Mutating a minibinder against a DjlA domain protein

The target is the co-chaperone DjlA N-terminal domain-containing protein from Imperialibacter: MNVRKHLSALIGLALVDHDFSDNEKHLILSIGKAHKISEREIEELILRPEKVDMDSLNDDQKFELLYDLVLLMKVDREVYYSEINYCQEIATRLGFDKAVIAELSSKIYSDPAITSDKAHLRQKVLAFKKA

The starting binder has 92 residues: SEKEEIRQNIIEVLEFHLNELENAETEKEKKHAAQLIEMYLEGMLDKIKGFGNEVAVSLAEQIIDVYEKGQNLESFKKIAELARKLIEELKQ

Computed backbone of the complex, before any changes:
Amino acid sequence: MNVRKHLSALIGLALVDHDFSDNEKHLILSIGKAHKISEREIEELILRPEKVDMDSLNDDQKFELLYDLVLLMKVDREVYYSEINYCQEIATRLGFDKAVIAELSSKIYSDPAITSDKAHLRQKVLAFKKA
Amino acid sequence: SEKEEIRQNIIEVLEFHLNELENAETEKEKKHAAQLIEMYLEGMLDKIKGFGNEVAVSLAEQIIDVYEKGQNLESFKKIAELARKLIEELKQ
């Protein structure tokens, strides 16, 4: 999944039921900058996100979305404290048990210089998929 | 063994969030750590039951109940006490 579709999936999940909060915009901008997307392009995606069929996402794509969401929320403590129920809602929409956010939050480092074993973490996270 | 790996992982996750709860400075921070503990235990309860440790199951259920009945400083303190006992129980 390319970066634009990755961001569009996160934006689509964020905007389903409400207007874009300042915290949510900050999160999306931070994720986009981490993927080296210009602010102009991120603003375009916020206004007109590319269509992403959530049912078409494979397990690796679902993991990458949850990983980025939790990573960014851990980096910005204000978003993290405001948005835990939101993270849980996204995890549920992707088909994961409610325990997955606590699992990820305990394992993802907020310092980007510390590399997580993503392959091992992916395997643990996928065990939380509902049958 | 797979059971042992699952048990060790539960200990690690609980230890992380208990440390966050105990080091939290604001009520909002305490609530978030307590909520993650509660959510995790709800999702892991069946696995904990599979260990055959009724004390651990009782402690997990008490944490869930305390959080459901109130999200206040007294509840968060009780959850921290119960989580510490649960971790100790799982390590035995």

The site is mostly helical. Binder helix 1 lies against target A102, E103, S106 and K107, while helix 2 runs from target Y81 and I84 past Q88 to A99 and F128. None of these binders has been made or assayed, so all structures and outcomes are computed. Each design mutates the parent sequence, meaning the best binder so far.

What happens with V13I, F16G, E20V and L36I together?

Prediction: Affinity is expected to fall sharply, and no reliable bound model emerges. F16G removes a ring resting on target S106 and may loosen helix 1, while L36I reshapes a side chain lying against target I84 and A102. The individual effects cannot be separated.

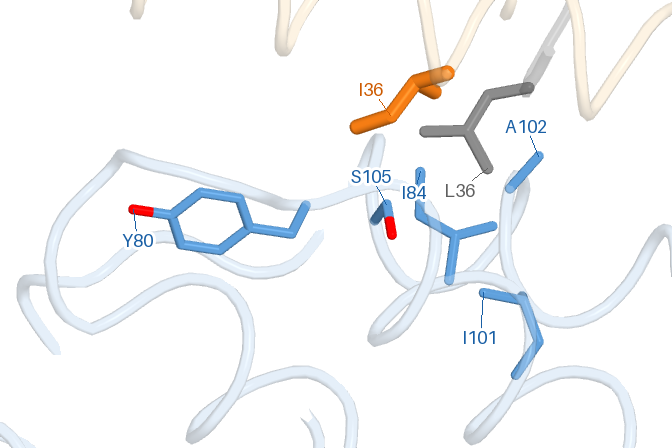
L36I is shown near target I84, I101 and A102, with the old side chain gray, the new one orange and target residues blue. Each close-up shows one of several predicted models, with close polar atoms joined by dashes; the text counts only contacts that most of the models share.

What does M39T do in helix 2?

Prediction: It is expected to enhance affinity. Methionine simply leans on target Q88, whereas threonine adds a hydrogen bond, which probably suits that polar amide. Binder Q35 also gains a hydrogen bond to Q88, and binder H32 to target Y80, although binder E42 loses its salt bridge to target K98. M39T enters the parent sequence.

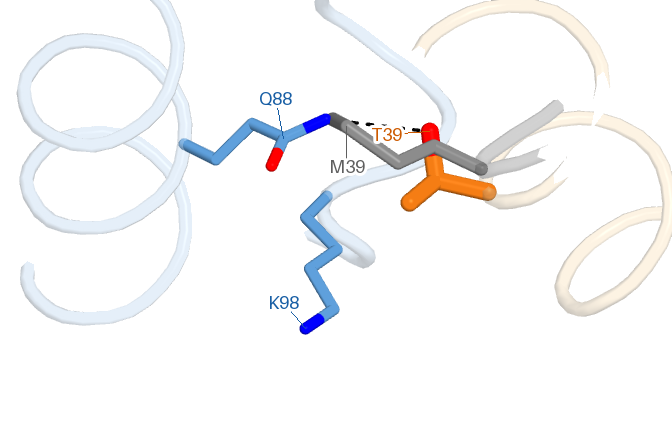
M39T is shown beside target Q88 and K98.

Does Y67F, in helix 3, matter?

Prediction: Modelled affinity hardly changes. Neither ring makes lasting contact with the target, so the parent keeps Y67.

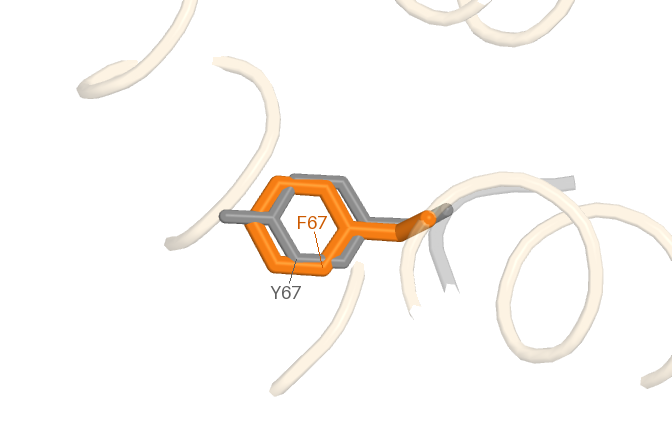
Y67F is shown with no target residue close enough to draw.

How about E25Y, in the loop between helices 1 and 2?

Prediction: The complex is predicted to be about as stable as before. Neither side chain engages the target steadily, and nearby contacts merely shuffle, with target Y81 meeting binder K31 and Q35 instead of K28 and E29. E25 stays.

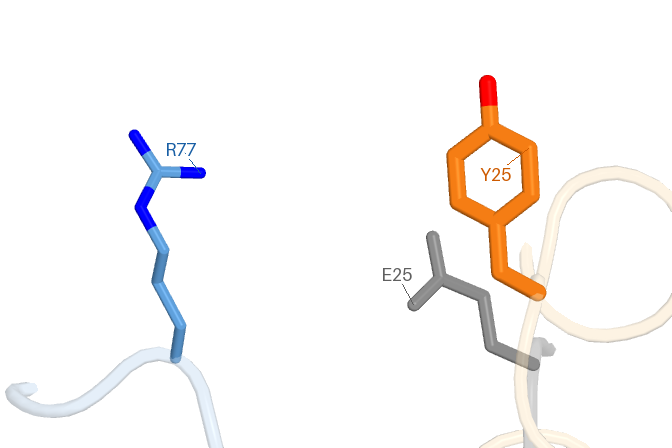
E25Y is shown near target R77.

What follows from V13T, F16N, E29D and L36T?

Prediction: These are predicted to destabilize the complex severely, leaving its arrangement uncertain. Polar groups replace hydrophobic ones that cover target A102, S106 and I84, a plausible cause. E29D also shortens the side chain that now forms a salt bridge with target R77.

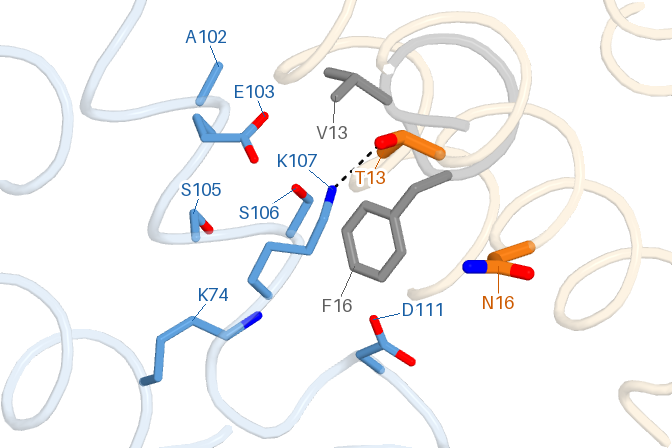
V13T and F16N are shown near target A102, E103, S105 and S106.

How does the binder respond to V13R, H17F, H32F and T39S?

Prediction: A large loss of affinity is expected, with no dependable placement on the target. Phenylalanines cannot reproduce the hydrogen bonds from binder H17 to the target A102 backbone and from binder H32 to target Y80. Arginine may also crowd the space where valine meets target A102 and E103.

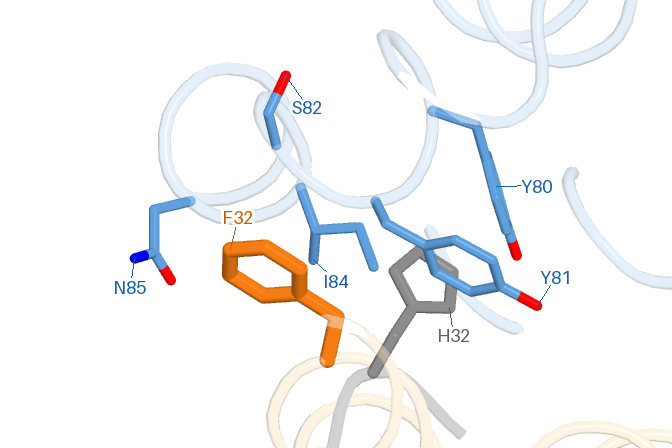
H32F is shown among target Y80, Y81, I84 and N85.

What is the effect of E29I, early in helix 2?

Prediction: Affinity is expected to stay about level. Glutamate pairs with target R77 and lies against Y81, while isoleucine touches target E78 instead. That salt bridge therefore seems dispensable, but the mutation is not adopted.

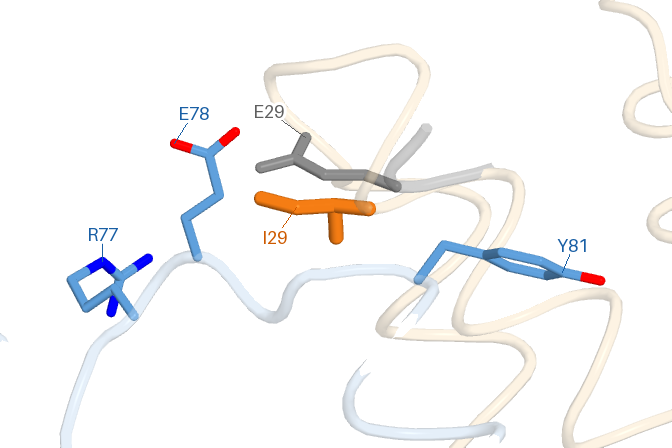
E29I is shown with target R77, E78 and Y81.

What if H17Q, L36F, Y40F and M44L are combined?

Prediction: The set is predicted to destabilize the complex greatly, and the new contacts cannot be assigned. In the parent, H17, L36 and Y40 converge on target A102, and M44 touches target F128. Reshaping so much of this patch at once may spoil the fit.

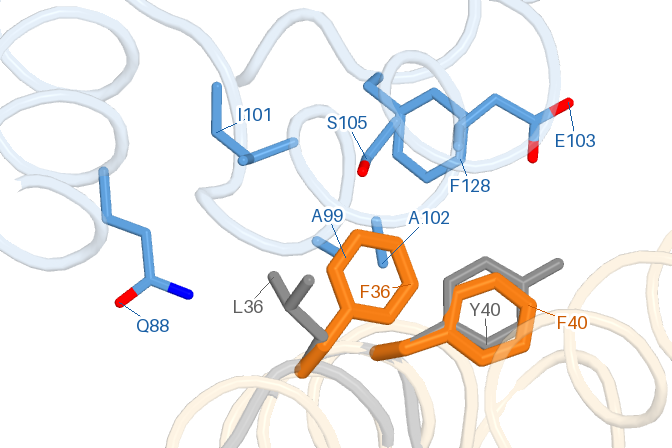
L36F and Y40F are overlaid on the parent's pose near target A99, I101, A102 and F128.

Where do H32V, E38Y, T39E and G43A lead?

Prediction: Computed stability is much the same. Binder V32 still meets target Y81 and I84 but loses histidine's hydrogen bond to Y80. Binder E39 keeps a hydrogen bond to target Q88 and adds a salt bridge to K98. Binder Y38 has no lasting partner, and A43 only grazes target D97 and A99. Gains may offset losses, and the parent stands.

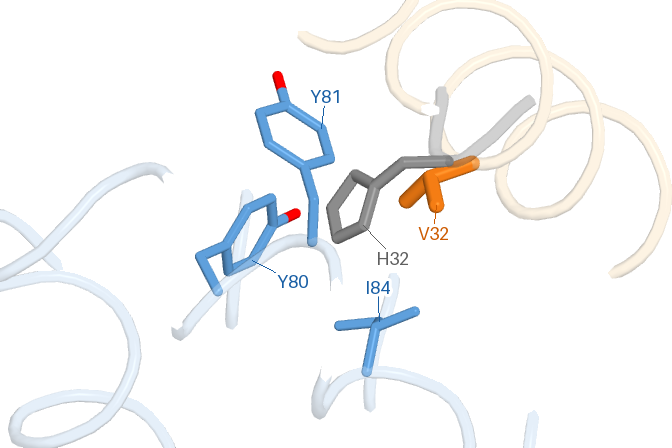
H32V is shown beside target Y80, Y81 and I84.

What comes of F16S, H17W, H32N and L36N?

Prediction: They are expected to reduce affinity steeply, and the binder finds no convincing position. Serine and asparagine probably cannot replace the packing of binder F16 against target S105 and S106, or binder L36 against target I84 and I101. Tryptophan may be too bulky beside target A102.

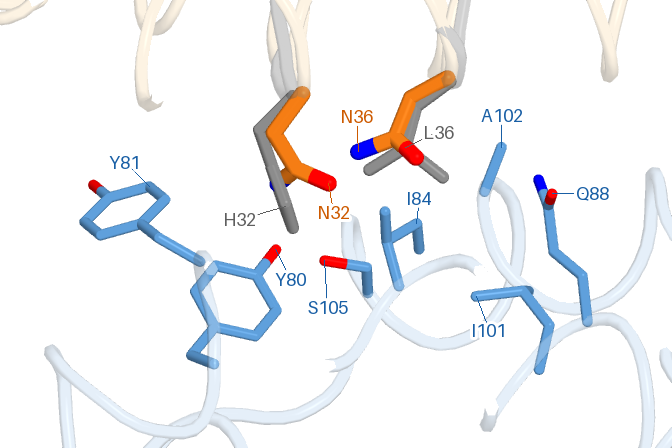
L36N and H32N are overlaid on the parent's pose near target Y80, Y81, I84 and I101.

Does reversing a charge in binder helix 4, with E74K, make a difference?

Prediction: No appreciable change in affinity is expected. Neither residue has a steady partner on the target, and the parent retains glutamate.

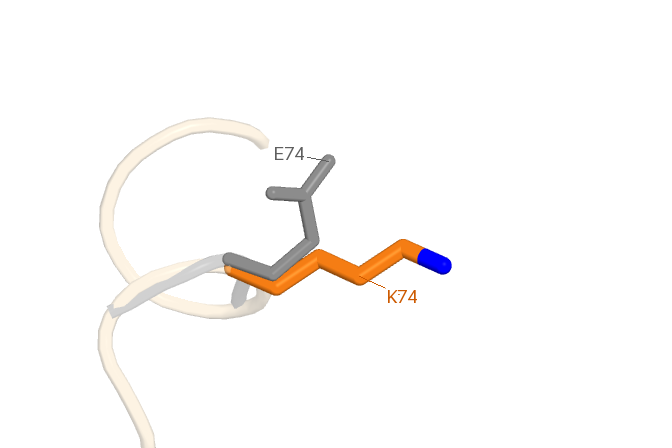
E74K is shown with no target residue within drawing range.

And H17D alone, in helix 1?

Prediction: This mutation is expected to reduce affinity. Histidine hydrogen-bonds to the backbone of target A102 and sits against A102 and S105. Aspartate, shorter and ordinarily unable to donate a hydrogen bond, only brushes A102. The lost bond and packing likely explain the decline, so H17 stays.

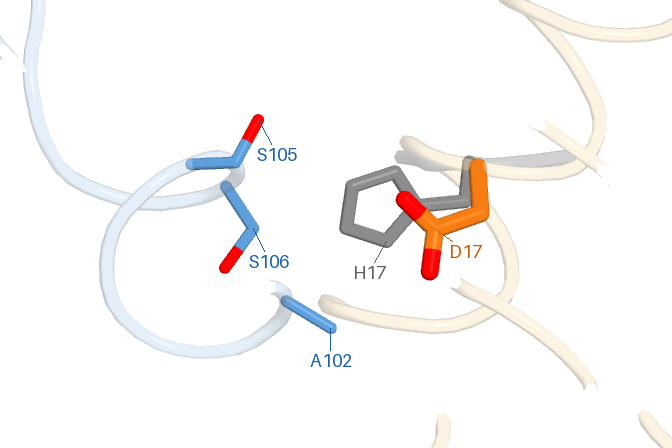
H17D is shown near target A102, S105 and S106.

How do E20L, K28S, E29K and Y40R fare?

Prediction: Strong destabilization is predicted, with no trustworthy bound structure. E29K puts a positive charge where glutamate pairs with target R77, and K28S shortens a side chain touching target Y81. Y40R swaps the ring against target A99, A102 and F128 for a charged group. Any of these could contribute.

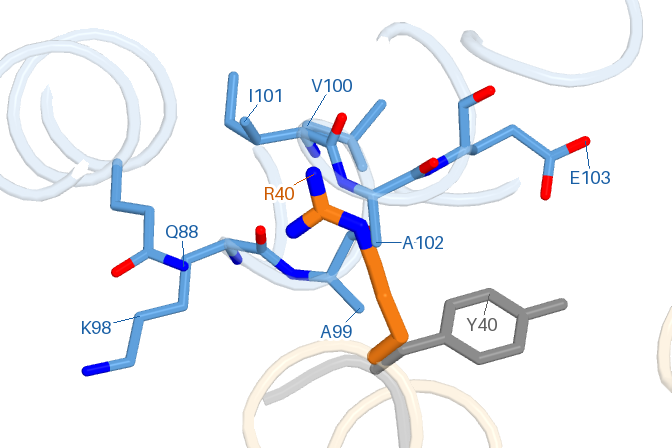
Y40R is overlaid on the parent's pose near target K98, A99 and A102.

What does L36F do by itself?

Prediction: Modelled affinity is roughly unchanged. The ring preserves leucine's contacts with target I84, I101 and A102 and reaches M73 and S105, while binder V13 loses touch with target A102. There seems to be room for it, so L36F alone does not explain the earlier loss with H17Q, Y40F and M44L. The parent keeps leucine.

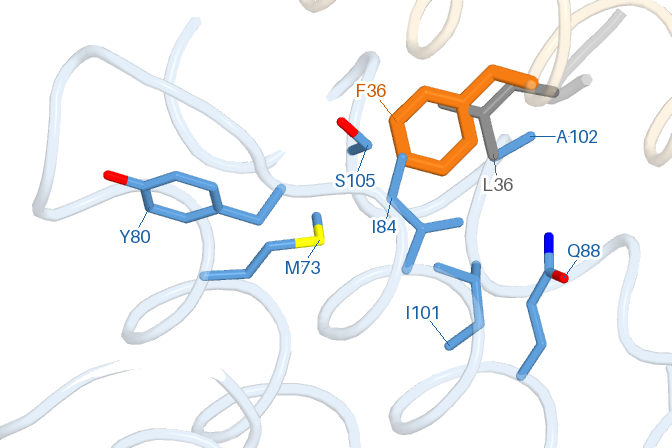
L36F is shown among target M73, I84, I101, A102 and S105.

What about F16Y, E29I, T39V and G43K?

Prediction: The complex is predicted to be neither clearly stabilized nor destabilized. Binder Y16 stays against target S105 and S106 and adds a hydrogen bond to target K74, while binder K43 reaches target D97, A99 and F128. However, binder V39 trades the hydrogen bond to target Q88 for packing against K98 and A99, and binder I29 touches target R77 without a salt bridge. These changes may cancel, and the design is set aside.

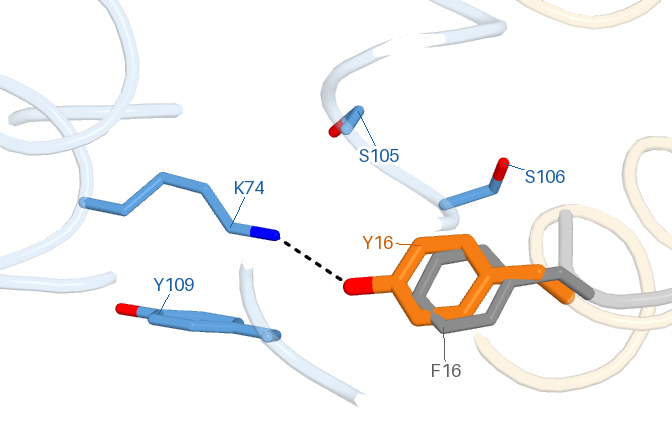
F16Y is shown with target K74, S105, S106 and Y109.

What results from N9E, E29I, H32G and A33S?

Prediction: Together they are predicted to stabilize the complex, and all are kept. In helix 1, E9 replaces asparagine's hydrogen bonds with salt bridges to target K107 and K124, despite the like charge of target E103 nearby. Binder I29 lies against target R77, E78 and Y81. Binder G32 gives up the hydrogen bond to target Y80 and, like binder S33, only skims target Y81. Meanwhile, binder E20 and E25 form salt bridges with target R77, and E20 hydrogen-bonds to target Y81. Better charge pairing may explain the gain, but no single mutation can be credited.

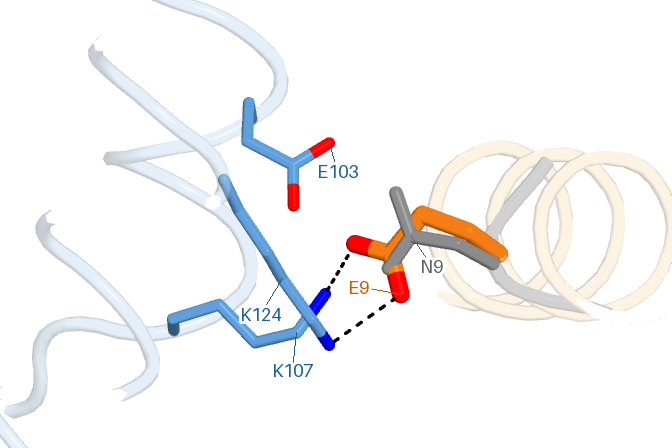
N9E is shown beside target E103, K107 and K124.

The best design overall carries N9E, E29I, H32G, A33S and M39T, and is expected to bind more tightly than the start: SEKEEIRQEIIEVLEFHLNELENAETEKIKKGSAQLIETYLEGMLDKIKGFGNEVAVSLAEQIIDVYEKGQNLESFKKIAELARKLIEELKQ

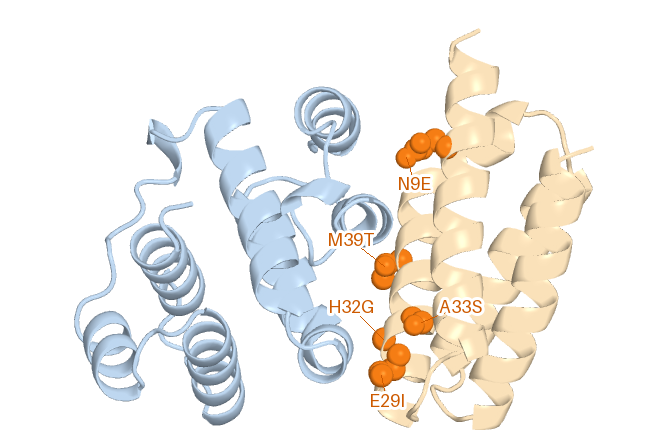
The final complex is shown with the target pale blue, the binder pale orange and side chains that differ from the start as orange spheres.

For this target, the predictions favor a hydrophobic center with polar partners around it. Binder V13, F16, L36 and Y40 cover target I84, I101, A102, S106 and F128. Position 36 accepts leucine or phenylalanine, and position 16 accepts tyrosine in combination. Position 17 favors histidine, with its hydrogen bond to the target backbone. At position 39, facing target Q88, threonine is preferred to methionine, although glutamate and valine appear in neutral combinations.

At the edges, the favored design sets acidic binder residues 9, 20 and 25 against target K107, K124 and R77, with isoleucine at 29 and no need for histidine at 32. The predictions argue against aspartate at 17 and against changing several central residues at once, whether to smaller, more polar or bulkier ones. The mutations tried away from the interface bring no predicted benefit.